# Substitutions in a minibinder against Flowering-promoting factor 1-like protein 3

The target was Flowering-promoting factor 1-like protein 3, from Euphyllophyta.

Target sequence: MSGVWVFKDGIVRRVEKDNPGGSSSNSGSMGRPKVLVHVPSGEVVLSYDILERRLQELGWERYLNDPCLLQFHQRSTVHLISVPRDFSRFKLVHMYDIVVKTRNVFEVRDA

Starting minibinder: GIEFLVQPDLKGNYSALVEIDDDVVAYVEFRRKGPGEPLYIAEYELFREVDSLEEILRRTQQILDRLNQ

Predicted structure:
């Protein structure tokens, strides 16, 4: 089973290309937007081009498995980083996933 | 509400992020000790204190049980 699942209200649902899980709950918190920052450079991740470049520097490479996702893997770990293809759906949950899997090379900051 | 975003890895293990309302509070890894073995909770990181830790742990166990079915 590949992809990303959301467990909500006792229902397991695979995240789809156009509607990643949790999008409606994130839109309700307009007062405190978050950004992902590449700590060594101070660069704010404003696009997937930036994210991909910084992940590649860390040895992450594109993983071509699910056309609805942008995915990366790294030989030194079994982890996958999976984010929605549409950057407008890049949410706090995806940011923290990257923080943990890169061992704090990125961090979440207030925008 | 409490929501889990669960992802598989390349070896049939899983990770999950725990979201409460608009905040991500925890990260969980579900790993097997070997082929054919059931998944277990191998790592559990809280990013901050939560009032609902018992509920989160209970739901984490429910997810583990479903992944092992």
């Amino acid at each position: 089973m590949s992809g990303v699942w959301v467990f909500k209200d006792g229902i397991v649902r695979r995240v789809e290309k156009d509607n990643p899980g949790g999008s409606s709950s994130n839109s309700g918190s307009m007062g405190r937007p978050k950004v992902l920052v590449h700590v060594p450079s101070g660069e704010v991740v404003l696009s997937y081009d930036i994210l991909e470049r910084r992940l590649q520097e860390l040895g992450w490479e594109r993983y071509l498995n699910d056309p609805c996702l942008l995915q990366f893997h790294q030989r030194s770990t079994v982890h996958l980083i999976s984010v929605p293809r549409d950057f407008s759906r890049f949410k706090l949950v995806h940011m923290y996933d990257i923080v943990v899997k890169t061992r704090n090379v990125f961090e979440v900051r207030d925008a | 509400g409490i929501e889990f975003l669960v992802q598989p890895d390349l070896k049939g293990n899983y990770s999950a992020l725990v979201e409460i309302d608009d905040d991500v509070v925890a990260y969980v890894e579900f790993r097997r000790k070997g082929p054919g073995e059931p998944l277990y909770i191998a790592e559990y990181e809280l990013f901050r204190e939560v009032d609902s830790l018992e509920e989160i742990l209970r739901r984490t166990q429910q997810i583990l049980d479903r992944l092992n079915q």

All structures described here, and all gains, losses and neutral effects, were computational estimates rather than measurements.

## Trial 1: D9E

Set against the starting design, D9E was predicted to be a much stronger binder. In the binder's first strand, D9 had rested against target V78. E9 instead lay against target H79, hydrogen-bonded to the backbone of target L80 and formed a salt bridge with target K101. The extra methylene probably let the carboxylate reach these partners, outweighing its proximity to the like charge of target D97 and the loss of a hydrogen bond between binder Q7 and target S82. D9E became the baseline.

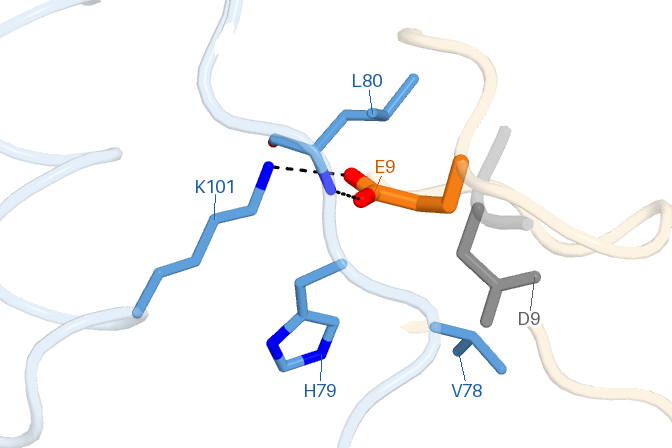
D9E near target V78, H79, L80 and K101, with the old side chain gray, the new one orange and target residues blue. Here and below, any dashes link polar atoms that lie close in one sampled model; the text follows the consensus of the predictions, so the two can differ.

## Trial 2: E29D/F47A

Under E29D/F47A, the modelled interface became much weaker. Binder E29 had hydrogen-bonded to target H79, and the binder's loop residue F47 had covered target Y96 and V100. The variant could not be placed reliably on the target. Shortening the acid, removing the aromatic ring or both could have been responsible. Neither substitution was kept.

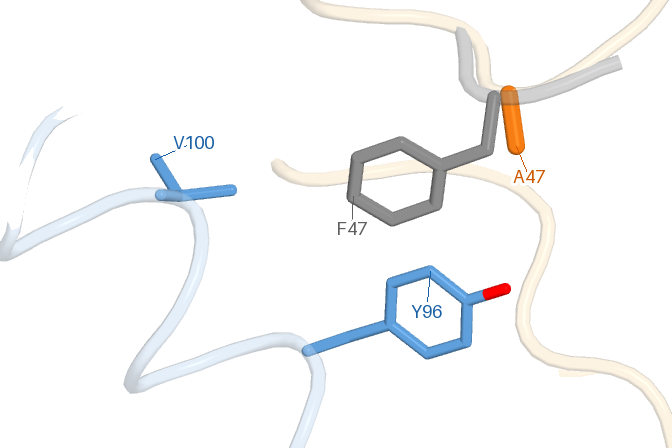
F47A near target Y96 and V100, with the variant laid onto the earlier design's pose.

## Trial 3: I63V

I63V was compared with the baseline, and its predicted binding was superior. This position in the binder's helix touched target F7 both before and after, while binder E9 gained a hydrogen bond to target H79. The smaller valine may have fitted the ring more comfortably, although the local contacts showed no clear cause. I63V joined D9E in the baseline.

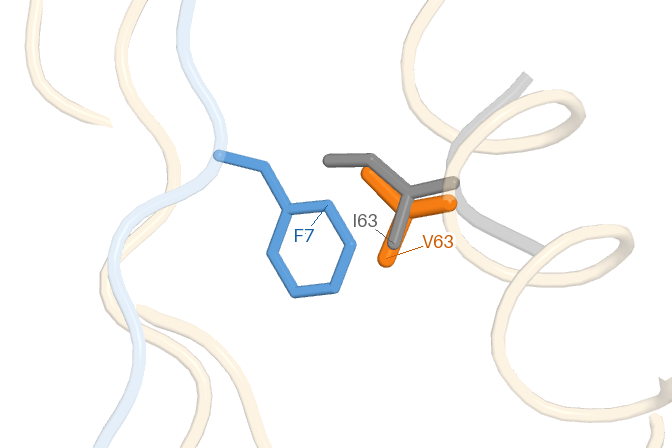
I63V beside target F7.

## Trial 4: F47Y

F47Y was computed to be strongly affinity-lowering. Binder F47 had lain against target Y96 and V100, and with tyrosine no dependable binding arrangement emerged. The added hydroxyl may have crowded this hydrophobic patch or been buried without a partner. F47 was retained.

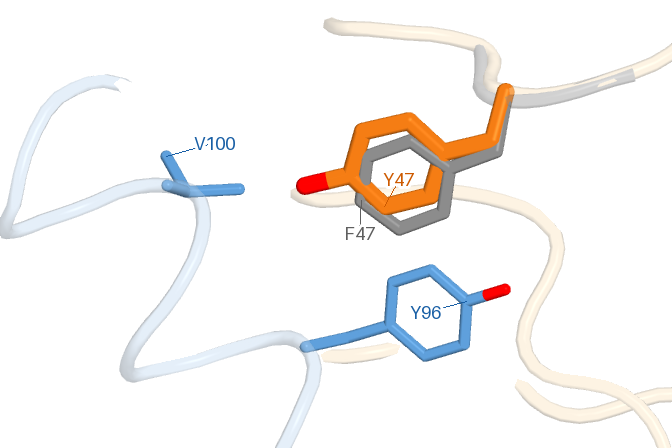
F47Y near target Y96 and V100, with the variant superposed on the earlier design's pose.

## Trial 5: L10S

In models of the complex, L10S bound far less favorably than the baseline. Binder L10, in the first strand, had nestled against target Y63, V78 and L80, with a backbone hydrogen bond to V78. The serine variant's placement was uncertain. A small polar side chain probably could not replace the nonpolar surface that anchored this end of the strand, and L10 stayed.

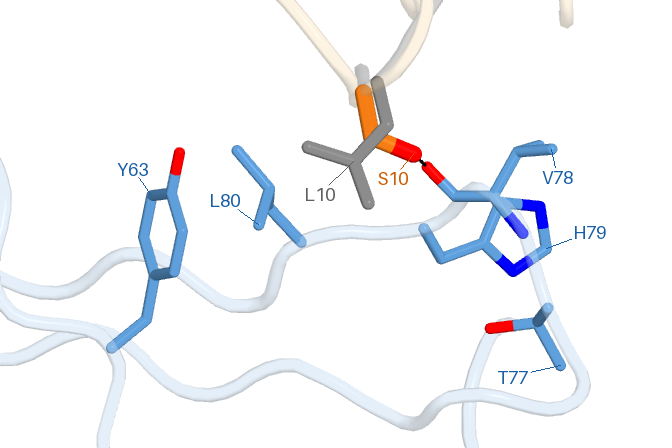
L10S among target Y63, T77, V78, H79 and L80.

## Trial 6: E19I

Relative to the baseline, E19I was a much weaker predicted binder. E19, in the binder's second strand, had pressed against target V93, which isoleucine only grazed. Nearby binder L17 lost contact with target Y96 and D97, and binder E9 lost its hydrogen bond to target H79. Branching close to the backbone may have disturbed the neighboring packing, despite the added hydrophobicity. E19 was kept.

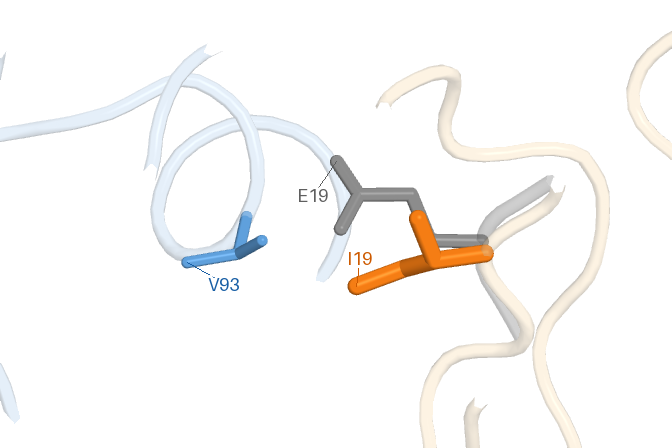
E19I beside target V93.

## Trial 7: V24M

With V24M, the interface was predicted to weaken. Like valine, methionine in the binder's third strand contacted target L92, V93 and Y96. Elsewhere, binder E19 parted from target V93, binder K11 parted from target V78, and binder E9 lost its hydrogen bond to target H79. The longer side chain may have kept the binder from seating as closely. The baseline was unchanged.

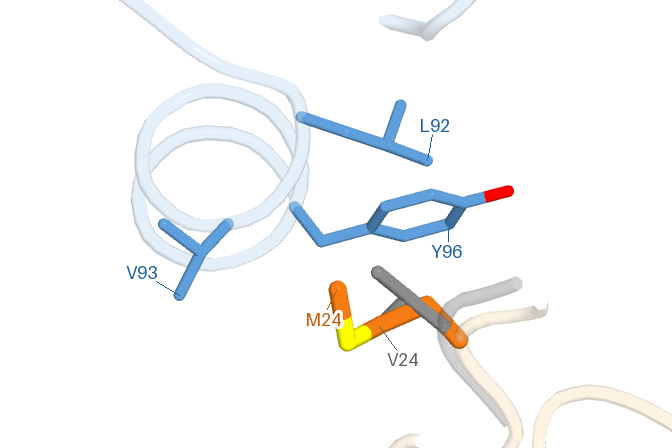
V24M against target L92, V93 and Y96.

## Trial 8: E9D

The reversion E9D was set against the baseline, and its computed binding was inferior. Binder D9 returned to target V78, giving up the hydrogen bonds to target H79 and L80 and the salt bridge with target K101. Binder Q7 regained its hydrogen bond to target S82, which did not compensate. This supported the inference that reach mattered at equal charge. E9 stayed.

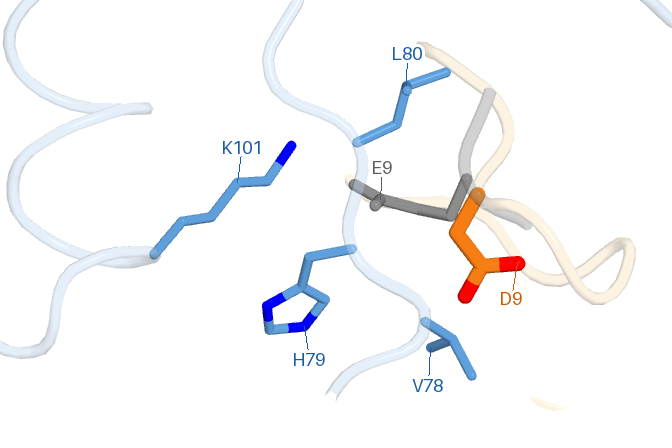
E9D near target V78, H79, L80 and K101.

## Trial 9: E29Q

The prediction marked E29Q as sharply affinity-lowering. In the binder's third strand, glutamine kept the hydrogen bond to target H79 but no longer packed against it, and binder E9 lost its bond to the backbone of target L80. Since the two side chains are similar in size, the negative charge probably mattered in a way that a neutral amide could not reproduce. E29 was retained.

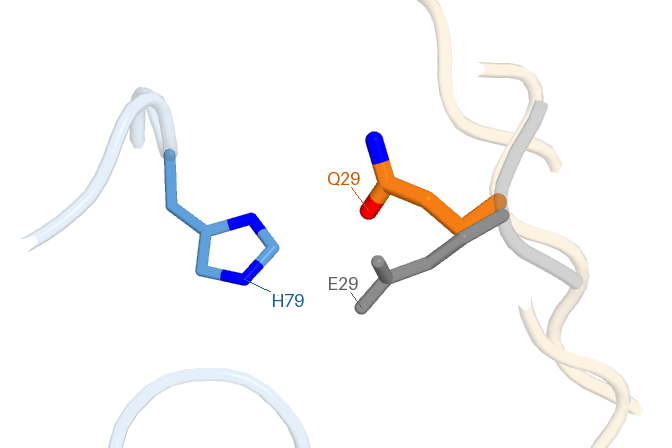
E29Q beside target H79.

## Trial 10: V24Q

In the modelled complex, V24Q bound much less favorably than the baseline. Binder V24 had sat against target L92, V93 and Y96, whereas the glutamine variant had no well-defined placement. A longer, polar side chain probably suited this hydrophobic helix face in neither shape nor chemistry. The substitution was dropped.

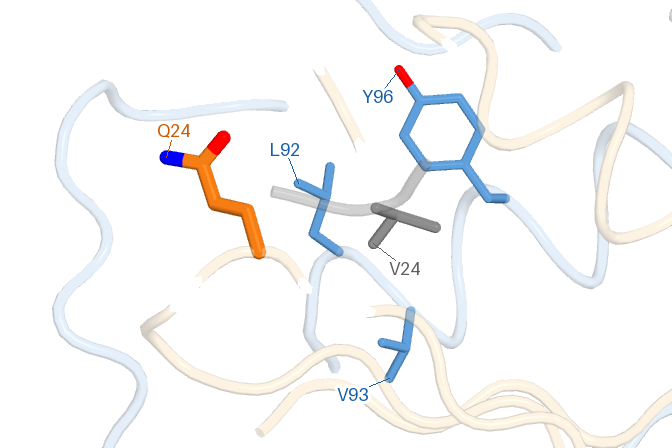
V24Q near target L92, V93 and Y96, with the variant overlaid on the earlier design's pose.

## Trial 11: Y44L/E49P

Against the baseline, Y44L/E49P was predicted to be a stronger binder. Neither binder position, 44 in the fourth strand or 49 in a loop, touched the target consistently before or after. Binder N13 replaced binder K11 against target V78, and binder E9 lost its hydrogen bond to target H79. These changes did not explain the gain. Proline might have stiffened the loop, or leucine might have improved the binder's own packing, but neither was tested alone. Both entered the baseline.

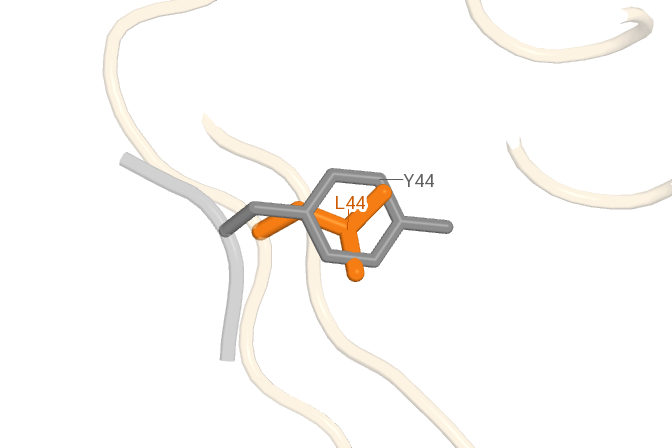
Y44L, with no target residue close enough to be drawn.

## Trial 12: V24L

Under V24L, the computed interface became far weaker. Leucine still met target L92, V93 and Y96, but the binder shifted, separating its L17 from target Y96 and its E19 from target V93. Together with methionine and glutamine, this suggested that the site favored valine's compact shape and that hydrophobicity alone was insufficient. V24 stayed.

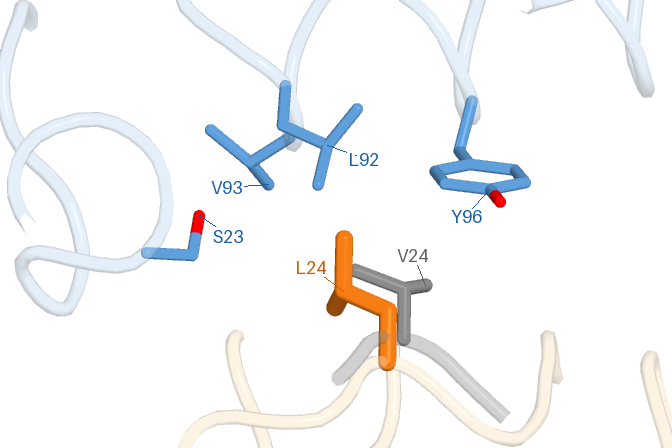
V24L with target S23, L92, V93 and Y96.

## Trial 13: L17F

When L17F was compared with the baseline, its predicted binding was markedly inferior. Phenylalanine in the binder's second strand kept leucine's contacts with target V93, Y96 and D97. However, binder L5 and E19 lost target V93, and binder Y27 lost target K101. The bulky ring probably displaced its neighbors, a cost not offset by gains such as a hydrogen bond from binder R48 to target Y96. L17 was kept.

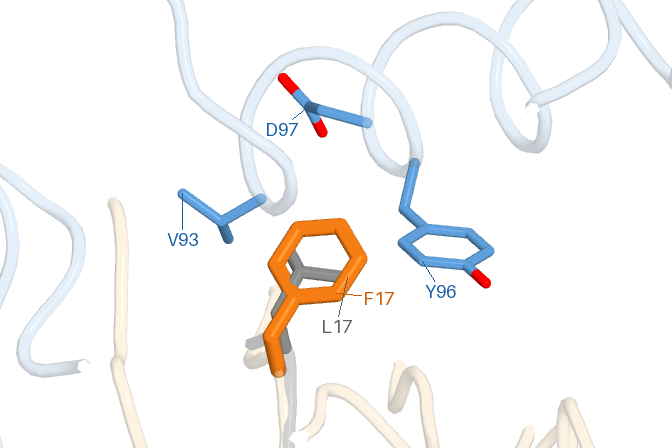
L17F against target V93, Y96 and D97.

## Trial 14: D23W

D23W was predicted to lower affinity. In the binder's third strand, D23 had only brushed target L92, and tryptophan found no lasting contact. Contacts appeared elsewhere, including binder Y14 with target M1, so the interface offered no clear explanation. The large ring may simply have remained exposed where a charged residue was better suited. The baseline kept D23.

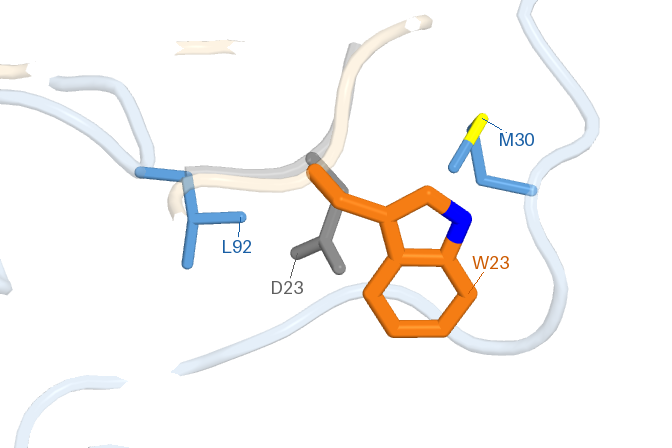
D23W near target M30 and L92.

## Trial 15: N13V

In models of the complex, N13V bound about as favorably as the baseline. Both asparagine and valine, in the binder's second strand, lay against target V78. Added contacts from binder E9 to target H79 and binder K11 to target V78 brought no evident benefit. The position appeared to tolerate either a polar or a nonpolar residue of this size, and N13 remained.

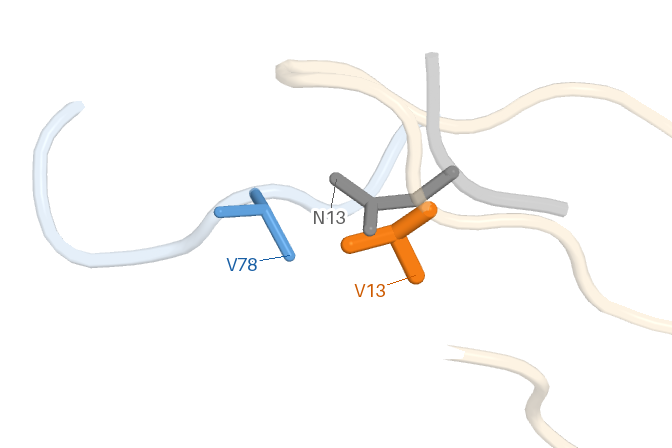
N13V beside target V78.

## Trial 16: E29R

Set against the baseline, E29R was computed to be a far weaker binder. Binder E29 had hydrogen-bonded to target H79, whereas arginine only skimmed target H79 and V100. Binder E9 again lost its bond to the backbone of target L80. As with glutamine, the result suggested a preference for an acid here, perhaps because of the positive charge of target K101 in this region. E29R was discarded.

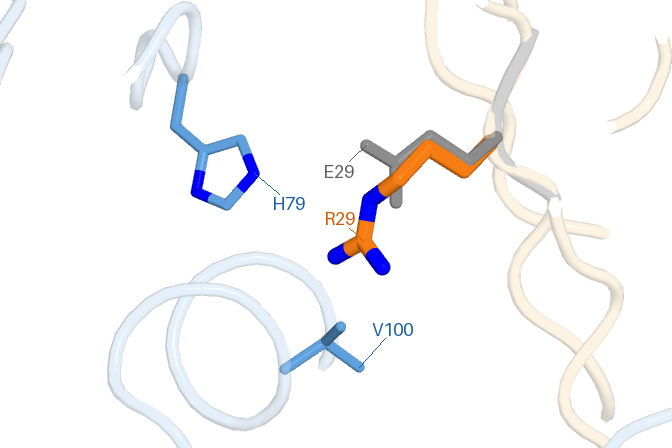
E29R near target H79 and V100, with the old binder laid onto the new pose.

## The resulting design

The best design carried D9E/Y44L/E49P/I63V and was predicted to bind far better than the start, with a confidently modelled interface.

Final sequence: GIEFLVQPELKGNYSALVEIDDDVVAYVEFRRKGPGEPLYIAELELFRPVDSLEEILRRTQQVLDRLNQ

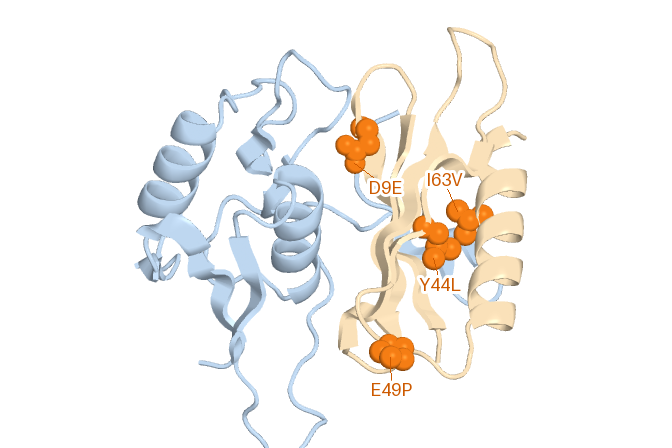
The whole final complex, with the target pale blue, the binder pale orange and side chains that differ from the start as orange spheres.

## What the predictions favored

The favored binder paired its first strand with the target, through backbone hydrogen bonds from binder F4, V6 and L10 to target F7, W5 and V78, respectively. Leucine at binder position 10 also covered target Y63 and L80, and serine was a poor replacement. In the binder's helix, valine was preferred to isoleucine at position 63, against target F7.

Along the target helix bearing L92, V93, Y96 and V100, the predictions favored closely fitted hydrophobic residues on the binder: leucine at 17, compact valine at 24 and phenylalanine at 47. Extra bulk at 17 or 24 and added polarity at 24 or 47 were disfavored. So was trading the binder's acids for hydrophobic residues in E19I and D23W.

Around target H79, L80 and K101, the predictions favored glutamate at binder positions 9 and 29, apparently for reach at 9 and for negative charge at 29. The changes to avoid there were shortening the acid at 9 and neutralizing or reversing the charge at 29.